The binder covers a surface of a bacterial N-acetyltransferase domain-containing protein where strands, neighboring loops and helices present a mix of charged and aromatic side chains. The binder is a nanobody (VHH) of 112 residues.

Target sequence: MSNTVVLRTAVAGDAAPLAATIAAAFEQYRGRLIPESGAFRETAEAISRELADGTDAIIAEQNGETLGCVMIKAGQDDLYFGRLAVVPSARGRGIARRLVEAVEAEAARRELTAVRLSVRLVLTENQRLFTALGYVETSREAHPGFDHPTSINMRKSLPPNRVPGSHRLNHGAQQL

Starting nanobody: EVQLVESGGGLVQAGGSLRLSCVASGIESFGDYVAWYRQPPGNERDWVATIEGRSTYYADSVKGRFTVSRDNAKNTLYLQMNSLEPEDTATYYCWDEFYEIWGQGTLVTVSS

Backbone model:
């Protein structure tokens, strides 16, 4: 048996374990997030639909058990993530940090220049995590129905991708 | 950076119609939960319509008159507004829950 946590890209068959992981992780926020987080609507059906329609996810697992996940969507120059989740039994092991680092590695692999997220103002511990990982506040927004900010948008710039220009030259030359 | 840009607003007579568009730039697709809101002059933003997955939902005040839709190939959210009333006068905004971002808004003025 390995005690190693492995990160991998989710496939369509992972919708149910993703839904269970998000539900378990976000239960601690019930009643603290007003308005309620959309994470509480991430059923297996919803996640299956999202994975089929341009959303990706990264799973942290150990011995076949899903311990954490994060959902990602590409922008034109940025990679966005949400639903960062670690099950209660797996907290304190650095899994959330590793998931965010995996998002950053994926953004770099896609030649994107930044990673972005939104975090609730009331979740100061999560804000400290992202600040420690090099994210900076870019703006504040109000959720629908509020006359004051409820969330903070955060961004981290990535170093330039060092892949030699072979894929750009190949793409341009071969698309005639 | 993600931007949502609404368009299609303007001045219209009561009983008329308008079609609003919300074009996303800086993203490849909208999230699963997207919505239209409106802010009447001097008032709070009010919910108008939502798309969640394949389901649509409407505020009672617009039900039967407004239709929300999305075209994923064009990365565009639409609000078709029929039988407009002066009470529909507002700045209309789109919202994407995944990115937690508002558009800039487009003004609709319905004159009697």
């Amino acid at each position: 048996m390995s005690n190693t946590v492995v990160l991998r890209t989710a496939v369509a068959g992972d919708a149910a374990p993703l839904a269970a992981t998000i539900a378990a992780a976000f239960e601690q926020y019930r009643g603290r997030l007003i308005p309620e987080s959309g994470a509480f609507r991430e059923t297996a059906e919803a996640i299956s639909r999202e994975l089929a329609d341009g959303t990706d996810a990264i799973i942290a697992e150990q011995n076949g058990e899903t311990l954490g996940c994060v959902m990602i969507k590409a922008g034109q120059d940025d990679l966005y993530f949400g639903r960062l989740a670690v099950v209660p039994s797996a907290r304190g092991r650095g899994i959330a940090r590793r998931l965010v680092e995996a998002v950053e590695a994926e953004a770099a692999r896609r030649e994107l220049t930044a990673v972005r997220l939104s975090v609730r103002l009331v979740l100061t511990e999560n804000q400290r995590l992202f600040t420690a990982l090099g994210y900076v506040e870019t703006s504040r927004e109000a959720h629908p129905g509020f006359d004051h900010p409820t969330s903070i948008n955060m961004r981290k710039s990535l170093p330039p991708n060092r892949v030699p220009g072979s894929h750009r030259l190949n793409h341009g030359a071969q698309q005639l | 950076e993600v931007q949502l840009v609404e368009s299609g607003g303007g001045l219209v007579q009561a009983g008329g119609s308008l079609r609003l568009s919300c074009v996303a730039s800086g993203i490849e697709s909208f999230g699963d939960y997207v919505a239209w809101y409106r802010q009447p002059p001097g008032n709070e933003r009010d919910w108008v319509a939502t798309i969640e997955g394949r389901s649509t939902y409407y505020a009672d005040s617009v039900k039967g008159r407004f239709t929300v839709s999305r075209d994923n190939a064009k990365n565009t959210l639409y609000l078709q507004m029929n039988s407009l009333e002066p009470e529909d006068t507002a700045t209309y905004y789109c919202w994407d829950e995944f990115y937690e971002i508002w558009g800039q808004g487009t003004l609709v003025t319905v004159s009697s």

All structures and binding outcomes here are computed, and none is a laboratory measurement. Residues are numbered sequentially along each chain, without an antibody numbering scheme. Substitutions are always in the binder, and each mutant is compared with the reference, the best design so far, beginning with the starting nanobody.

## Positions 27 and 28

Problem: What do I27->T and E28->N do in CDR1?

Solution: They give a predicted gain and are carried forward. I27 only grazes target A74, G75 and Q76, whereas T27 hydrogen-bonds to the A74 backbone. N28 gives up E28's backbone bond to that residue, and binder E1 gains one to target D78. The new bonds may outweigh the lost one, but neither substitution is tested alone.

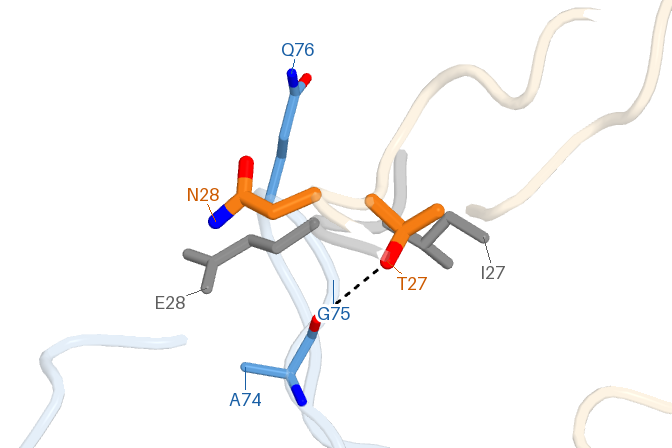
I27->T and E28->N beside target A74, G75 and Q76, with old side chains gray, new ones orange and target residues blue. Throughout, dashed lines are the polar contacts of just the one model drawn; only those that persist from model to model count as bonds in the text.

## Positions 27 and 32

Problem: How does CDR1 respond to T27->I with D32->Y?

Solution: Predicted binding is greatly reduced. In the reference, T27 bonds to target A74, while D32 forms a salt bridge with target R49 and lies against E50. The mutant cannot be placed reliably, perhaps because it lacks both the threonine hydroxyl and the aspartate charge.

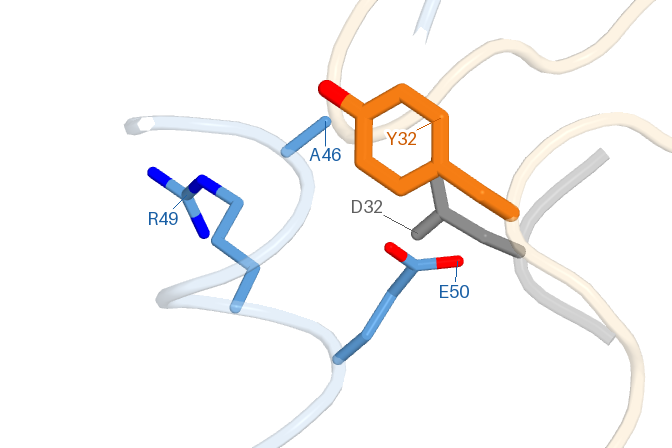
D32->Y near target A46, R49 and E50.

## Positions 30 and 54

Problem: What follows from F30->M in CDR1 and R54->G in CDR2?

Solution: Predicted binding is essentially unchanged, and the reference stays. F30's backbone hydrogen bond to target K73 fades to a light touch, and R54's faint contact with target R49 disappears. Binder N72 gains a hydrogen bond to target D53, which may compensate.

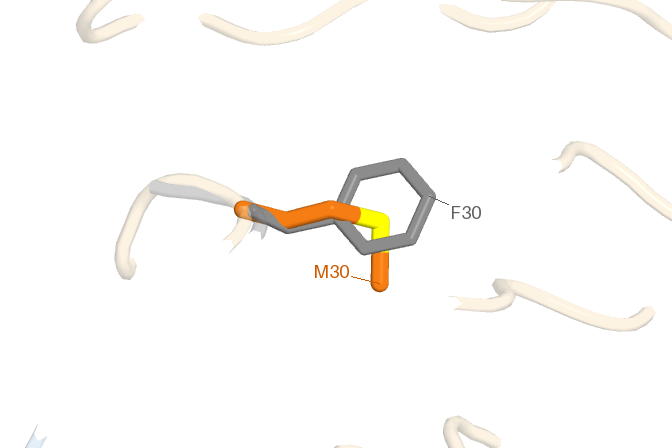
F30->M, with no target residue close enough to draw.

## Position 98

Problem: How does F98->L fare in CDR3?

Solution: It brings a large predicted loss. F98 rests against target K73 and Y80, while the leucine mutant has no dependable modelled position. Leucine keeps the hydrophobic character, so the site probably needs the breadth of a flat ring too.

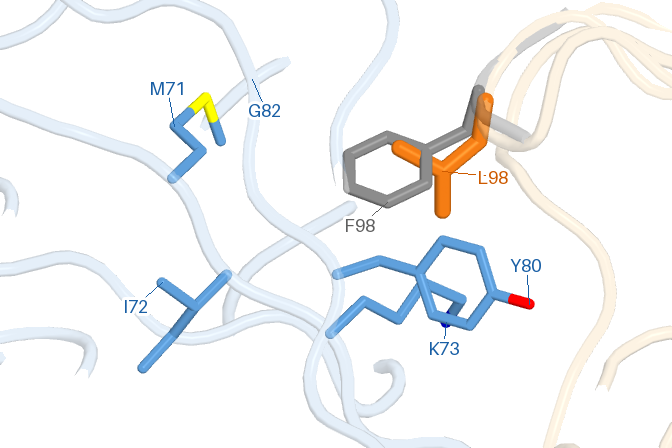
F98->L laid onto the reference pose, among target M71, I72, K73, Y80 and G82.

## Positions 26, 30 and 99

Problem: What happens when G26->F and F30->N in CDR1 join Y99->F in CDR3?

Solution: Predicted binding falls sharply. The reference uses the backbones of G26 and F30 to bond to target Q76 and K73, and sets Y99 against target K73 and Y80. With no trustworthy mutant complex, the contacts cannot single out a cause.

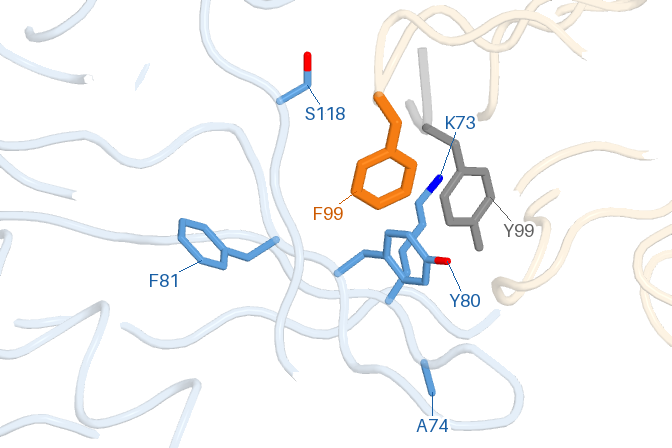
Y99->F near target K73, A74, Y80, F81 and S118.

## Tryptophan at 98

Problem: What does F98->W do in CDR3?

Solution: Predicted binding is improved, and this mutant becomes the reference. Where F98 meets target K73 and Y80, W98 spreads across M71, I72, K73, F81, G82 and R83. The larger indole ring probably fills this site more fully, outweighing the lost salt bridge between binder E97 and target R83.

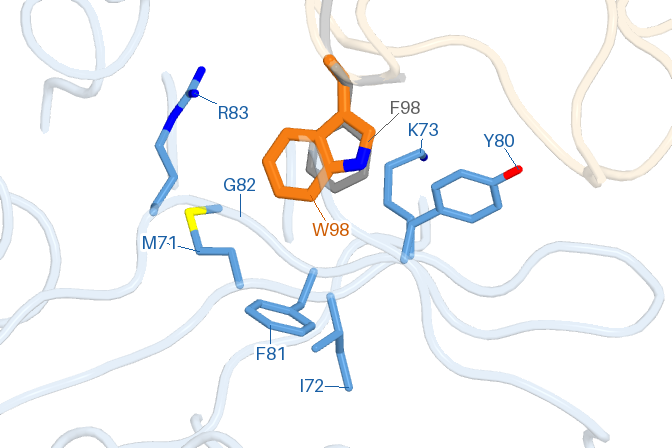
F98->W among target M71 to K73 and Y80 to R83.

## Positions 27, 28 and 30

Problem: How do T27->I, N28->D and F30->S act together in CDR1?

Solution: The result is a predicted gain, and all three enter the reference. I27 trades threonine's bond to target A74 for packing against G75 and Y80. D28 settles against A74 with a backbone-to-backbone bond, where N28 only brushes it. Binder positions 29 and 30 lose their bonds to target K73.

Elsewhere, binder E100 gains a salt bridge to target R120 and contact with H143, binder N72 bonds to target D53, and a like-charge approach between binder D32 and target E50 eases. The interface may be seated better overall, though no single substitution can be credited.

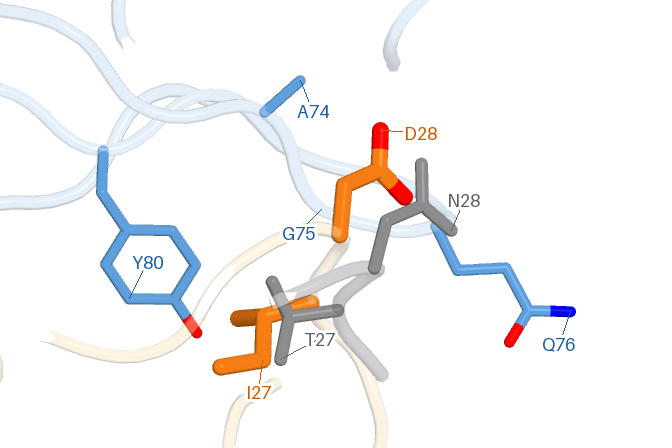
T27->I and N28->D beside target A74, G75, Q76 and Y80.

## Positions 32, 53 and 98

Problem: What comes of D32->F, G53->D and W98->F, one in each CDR?

Solution: A large predicted loss follows, with no reliable placement. The mutant removes D32's charge partnership with target R49, adds an acid where G53 skims R49, and shrinks the ring covering target M71, K73, G82 and R83. Any of these could contribute.

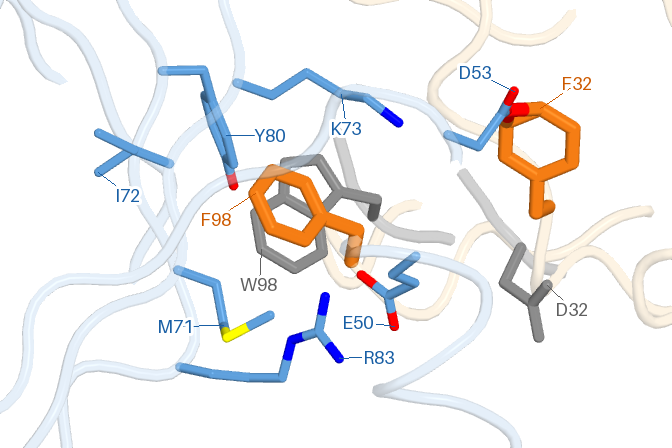
W98->F and D32->F with target residues including E50, D53, M71, K73 and R83.

## Tyrosine at 98

Problem: How does W98->Y in CDR3 compare?

Solution: Predicted binding is much reduced. W98 covers target M71, K73, G82 and R83, but the tyrosine mutant's contacts are uncertain. Since phenylalanine supports a complex in earlier designs, smaller size may be only part of the reason, and the hydroxyl may also fit poorly.

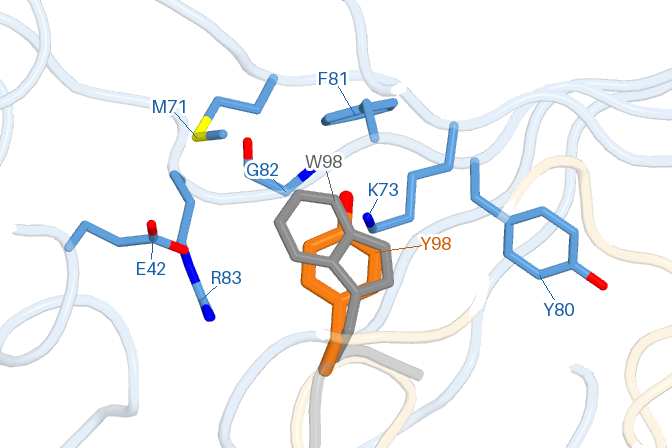
W98->Y laid onto the reference pose, with target residues including E42, M71, K73 and R83.

## Positions 29 and 100

Problem: What is the effect of S29->A in CDR1 with E100->Q in CDR3?

Solution: The predicted loss is large. Position 29 touches the target only lightly either way. Q100 keeps hydrogen bonds to target H143 and S151 but loses the S118 bond, the H143 packing and the R120 salt bridge. Binder E1 also leaves target R116, and binder V2 loses its bond to target Y80. New CDR1 backbone bonds to target K73 apparently fail to compensate. The missing charge is a plausible cause, though it is not isolated.

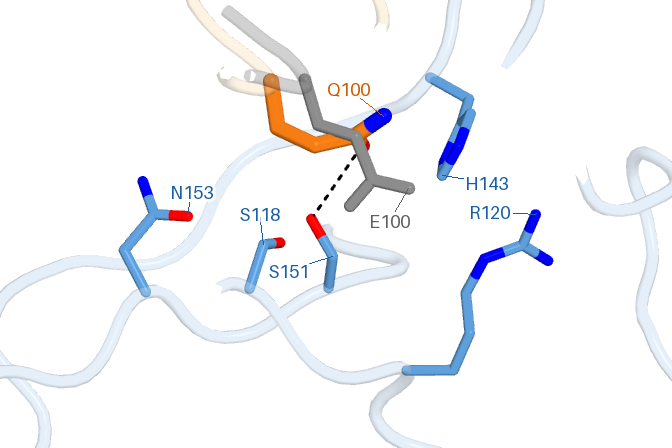
E100->Q among target S118, R120, H143, S151 and N153.

## Positions 98 and 99

Problem: What if CDR3 carries both W98->Y and Y99->H?

Solution: Predicted binding drops steeply, and no convincing complex emerges. Both original rings lie against target K73, with Y99 also meeting target Y80. W98->Y alone already causes a large predicted loss, so the histidine's effect is unknown.

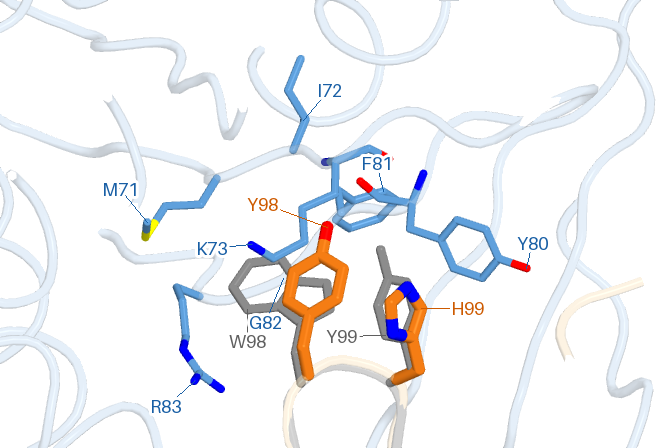
W98->Y and Y99->H laid onto the reference pose, near target M71 to K73 and Y80 to R83.

## Positions 32 and 98

Problem: How do D32->P in CDR1 and W98->I in CDR3 fare?

Solution: They give a large predicted loss and leave the binder's placement unresolved. Proline cannot replace D32's salt bridge to target R49, and isoleucine lacks the broad face W98 lays on target M71, K73, G82 and R83. Both changes may matter.

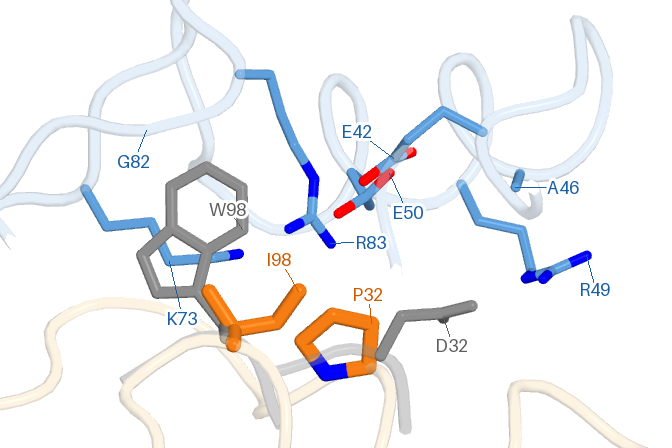
W98->I and D32->P laid onto the reference pose, with target residues including R49, E50, K73 and R83.

## Positions 26, 29 and 52

Problem: What do G26->D and S29->F in CDR1 do alongside E52->Q in CDR2?

Solution: Predicted binding is strongly reduced. In the reference, G26 bonds backbone to backbone with target Q76, S29 makes only glancing contacts, and E52 pairs with target R41. The mutant has no settled pose, so crowding and lost charge remain only possible explanations.

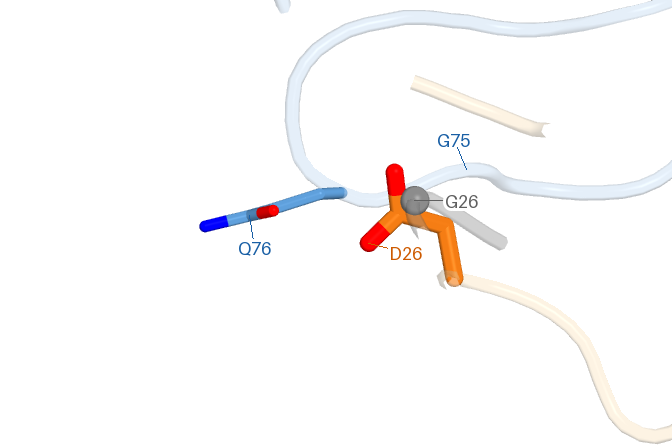
G26->D beside target G75 and Q76.

## Position 53

Problem: What does G53->H change in CDR2?

Solution: Predicted binding is reduced. Glycine scarcely reaches target R49, whereas histidine leans on it and forms a hydrogen bond. However, binder D32 loses its packing against target E50, and binder N72 its bond to target D53. The added bulk may make one contact by displacing others.

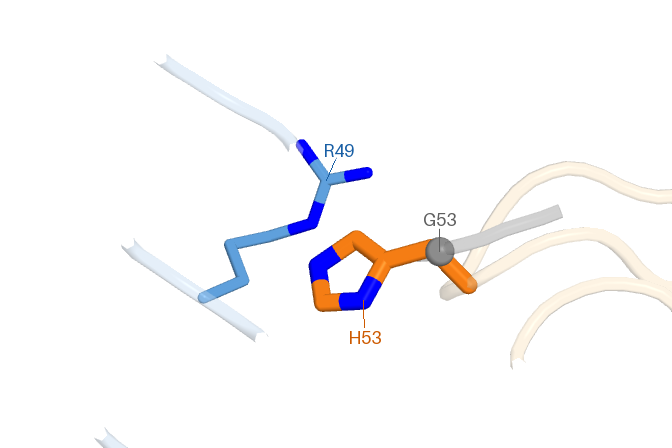
G53->H beside target R49.

## Position 32

Problem: How does D32->N in CDR1 turn out?

Solution: It causes a large predicted loss. N32 hydrogen-bonds to target K73 instead of pairing with R49 and resting on E50. Binder D28 and S30 also bond to K73, while binder E1 leaves target R116 and binder V2 loses its bond to target Y80. Asparagine is nearly the same size as aspartate, which suggests that the charge helps position the binder.

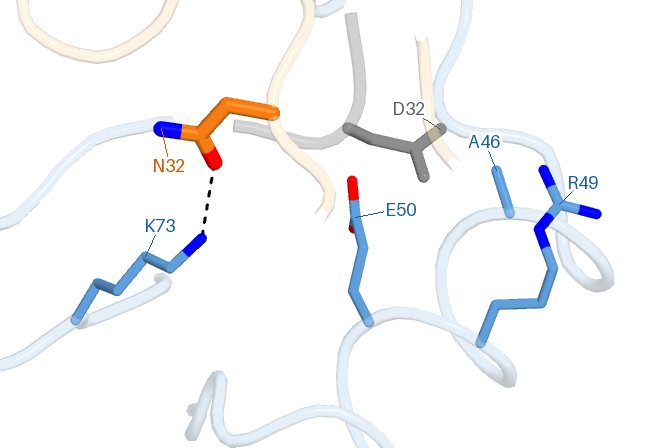
D32->N near target A46, R49, E50 and K73.

## Positions 30 and 52

Problem: What results from S30->D in CDR1 with E52->I in CDR2?

Solution: Predicted binding is far weaker, and the reference stands. S30 only brushes target K73, while E52 makes a salt bridge to target R41 that isoleucine cannot form. That may contribute, but the mutant's pose is uncertain and the two effects cannot be separated.

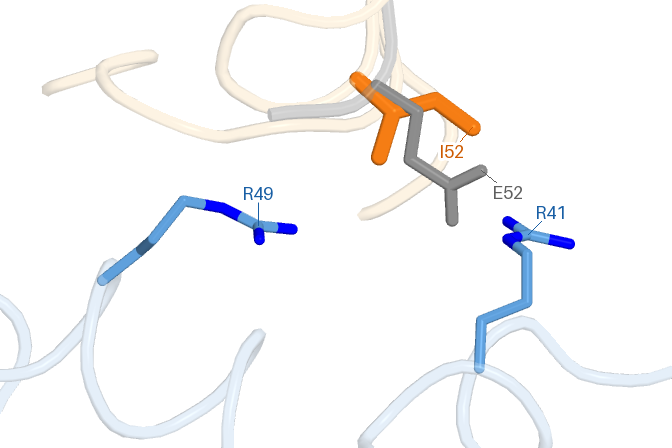
E52->I laid onto the reference pose, near target R41 and R49.

## What the target asks of a binder

The best design carries E28->D, F30->S and F98->W relative to the start, with position 27 back at isoleucine. Its predicted binding is greatly improved, and its interface is modelled with confidence.

Final nanobody: EVQLVESGGGLVQAGGSLRLSCVASGIDSSGDYVAWYRQPPGNERDWVATIEGRSTYYADSVKGRFTVSRDNAKNTLYLQMNSLEPEDTATYYCWDEWYEIWGQGTLVTVSS

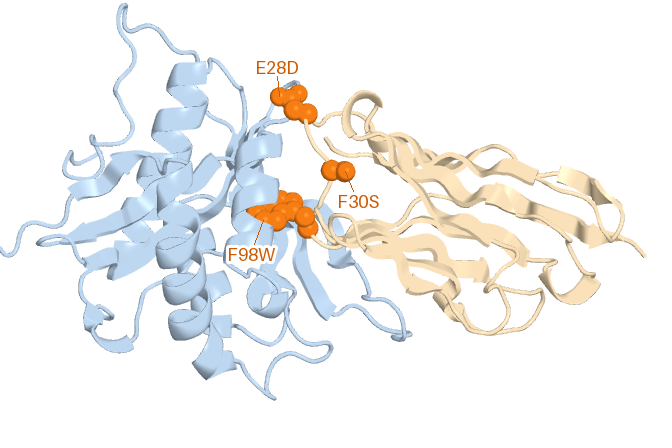
The final complex, with the target pale blue, the binder pale orange and side chains that differ from the start as orange spheres.

The predictions favor a broad aromatic center. Binder W98 covers target M71, K73, G82 and R83, with binder Y99 alongside on target K73 and Y80. Around it they favor acids facing the target's arginines, most clearly D32 opposite R49. Binder E52 pairs with target R41, E97 with R41 and R83, E100 with R120 and E1 with R116, although none of these four is tested alone.

In CDR1, the favored arrangement bonds the backbones of G26 and D28 to target Q76 and A74, with hydrophobic I27 between them, while position 30 tolerates several side chains. At the other edge, binder Y37, W95 and W102 gather around target P144.

The predictions argue against leucine or tyrosine at 98, neutralizing D32, and histidine in place of G53. Combinations that remove the charge of E52 or E100, or replace G26, also fare poorly.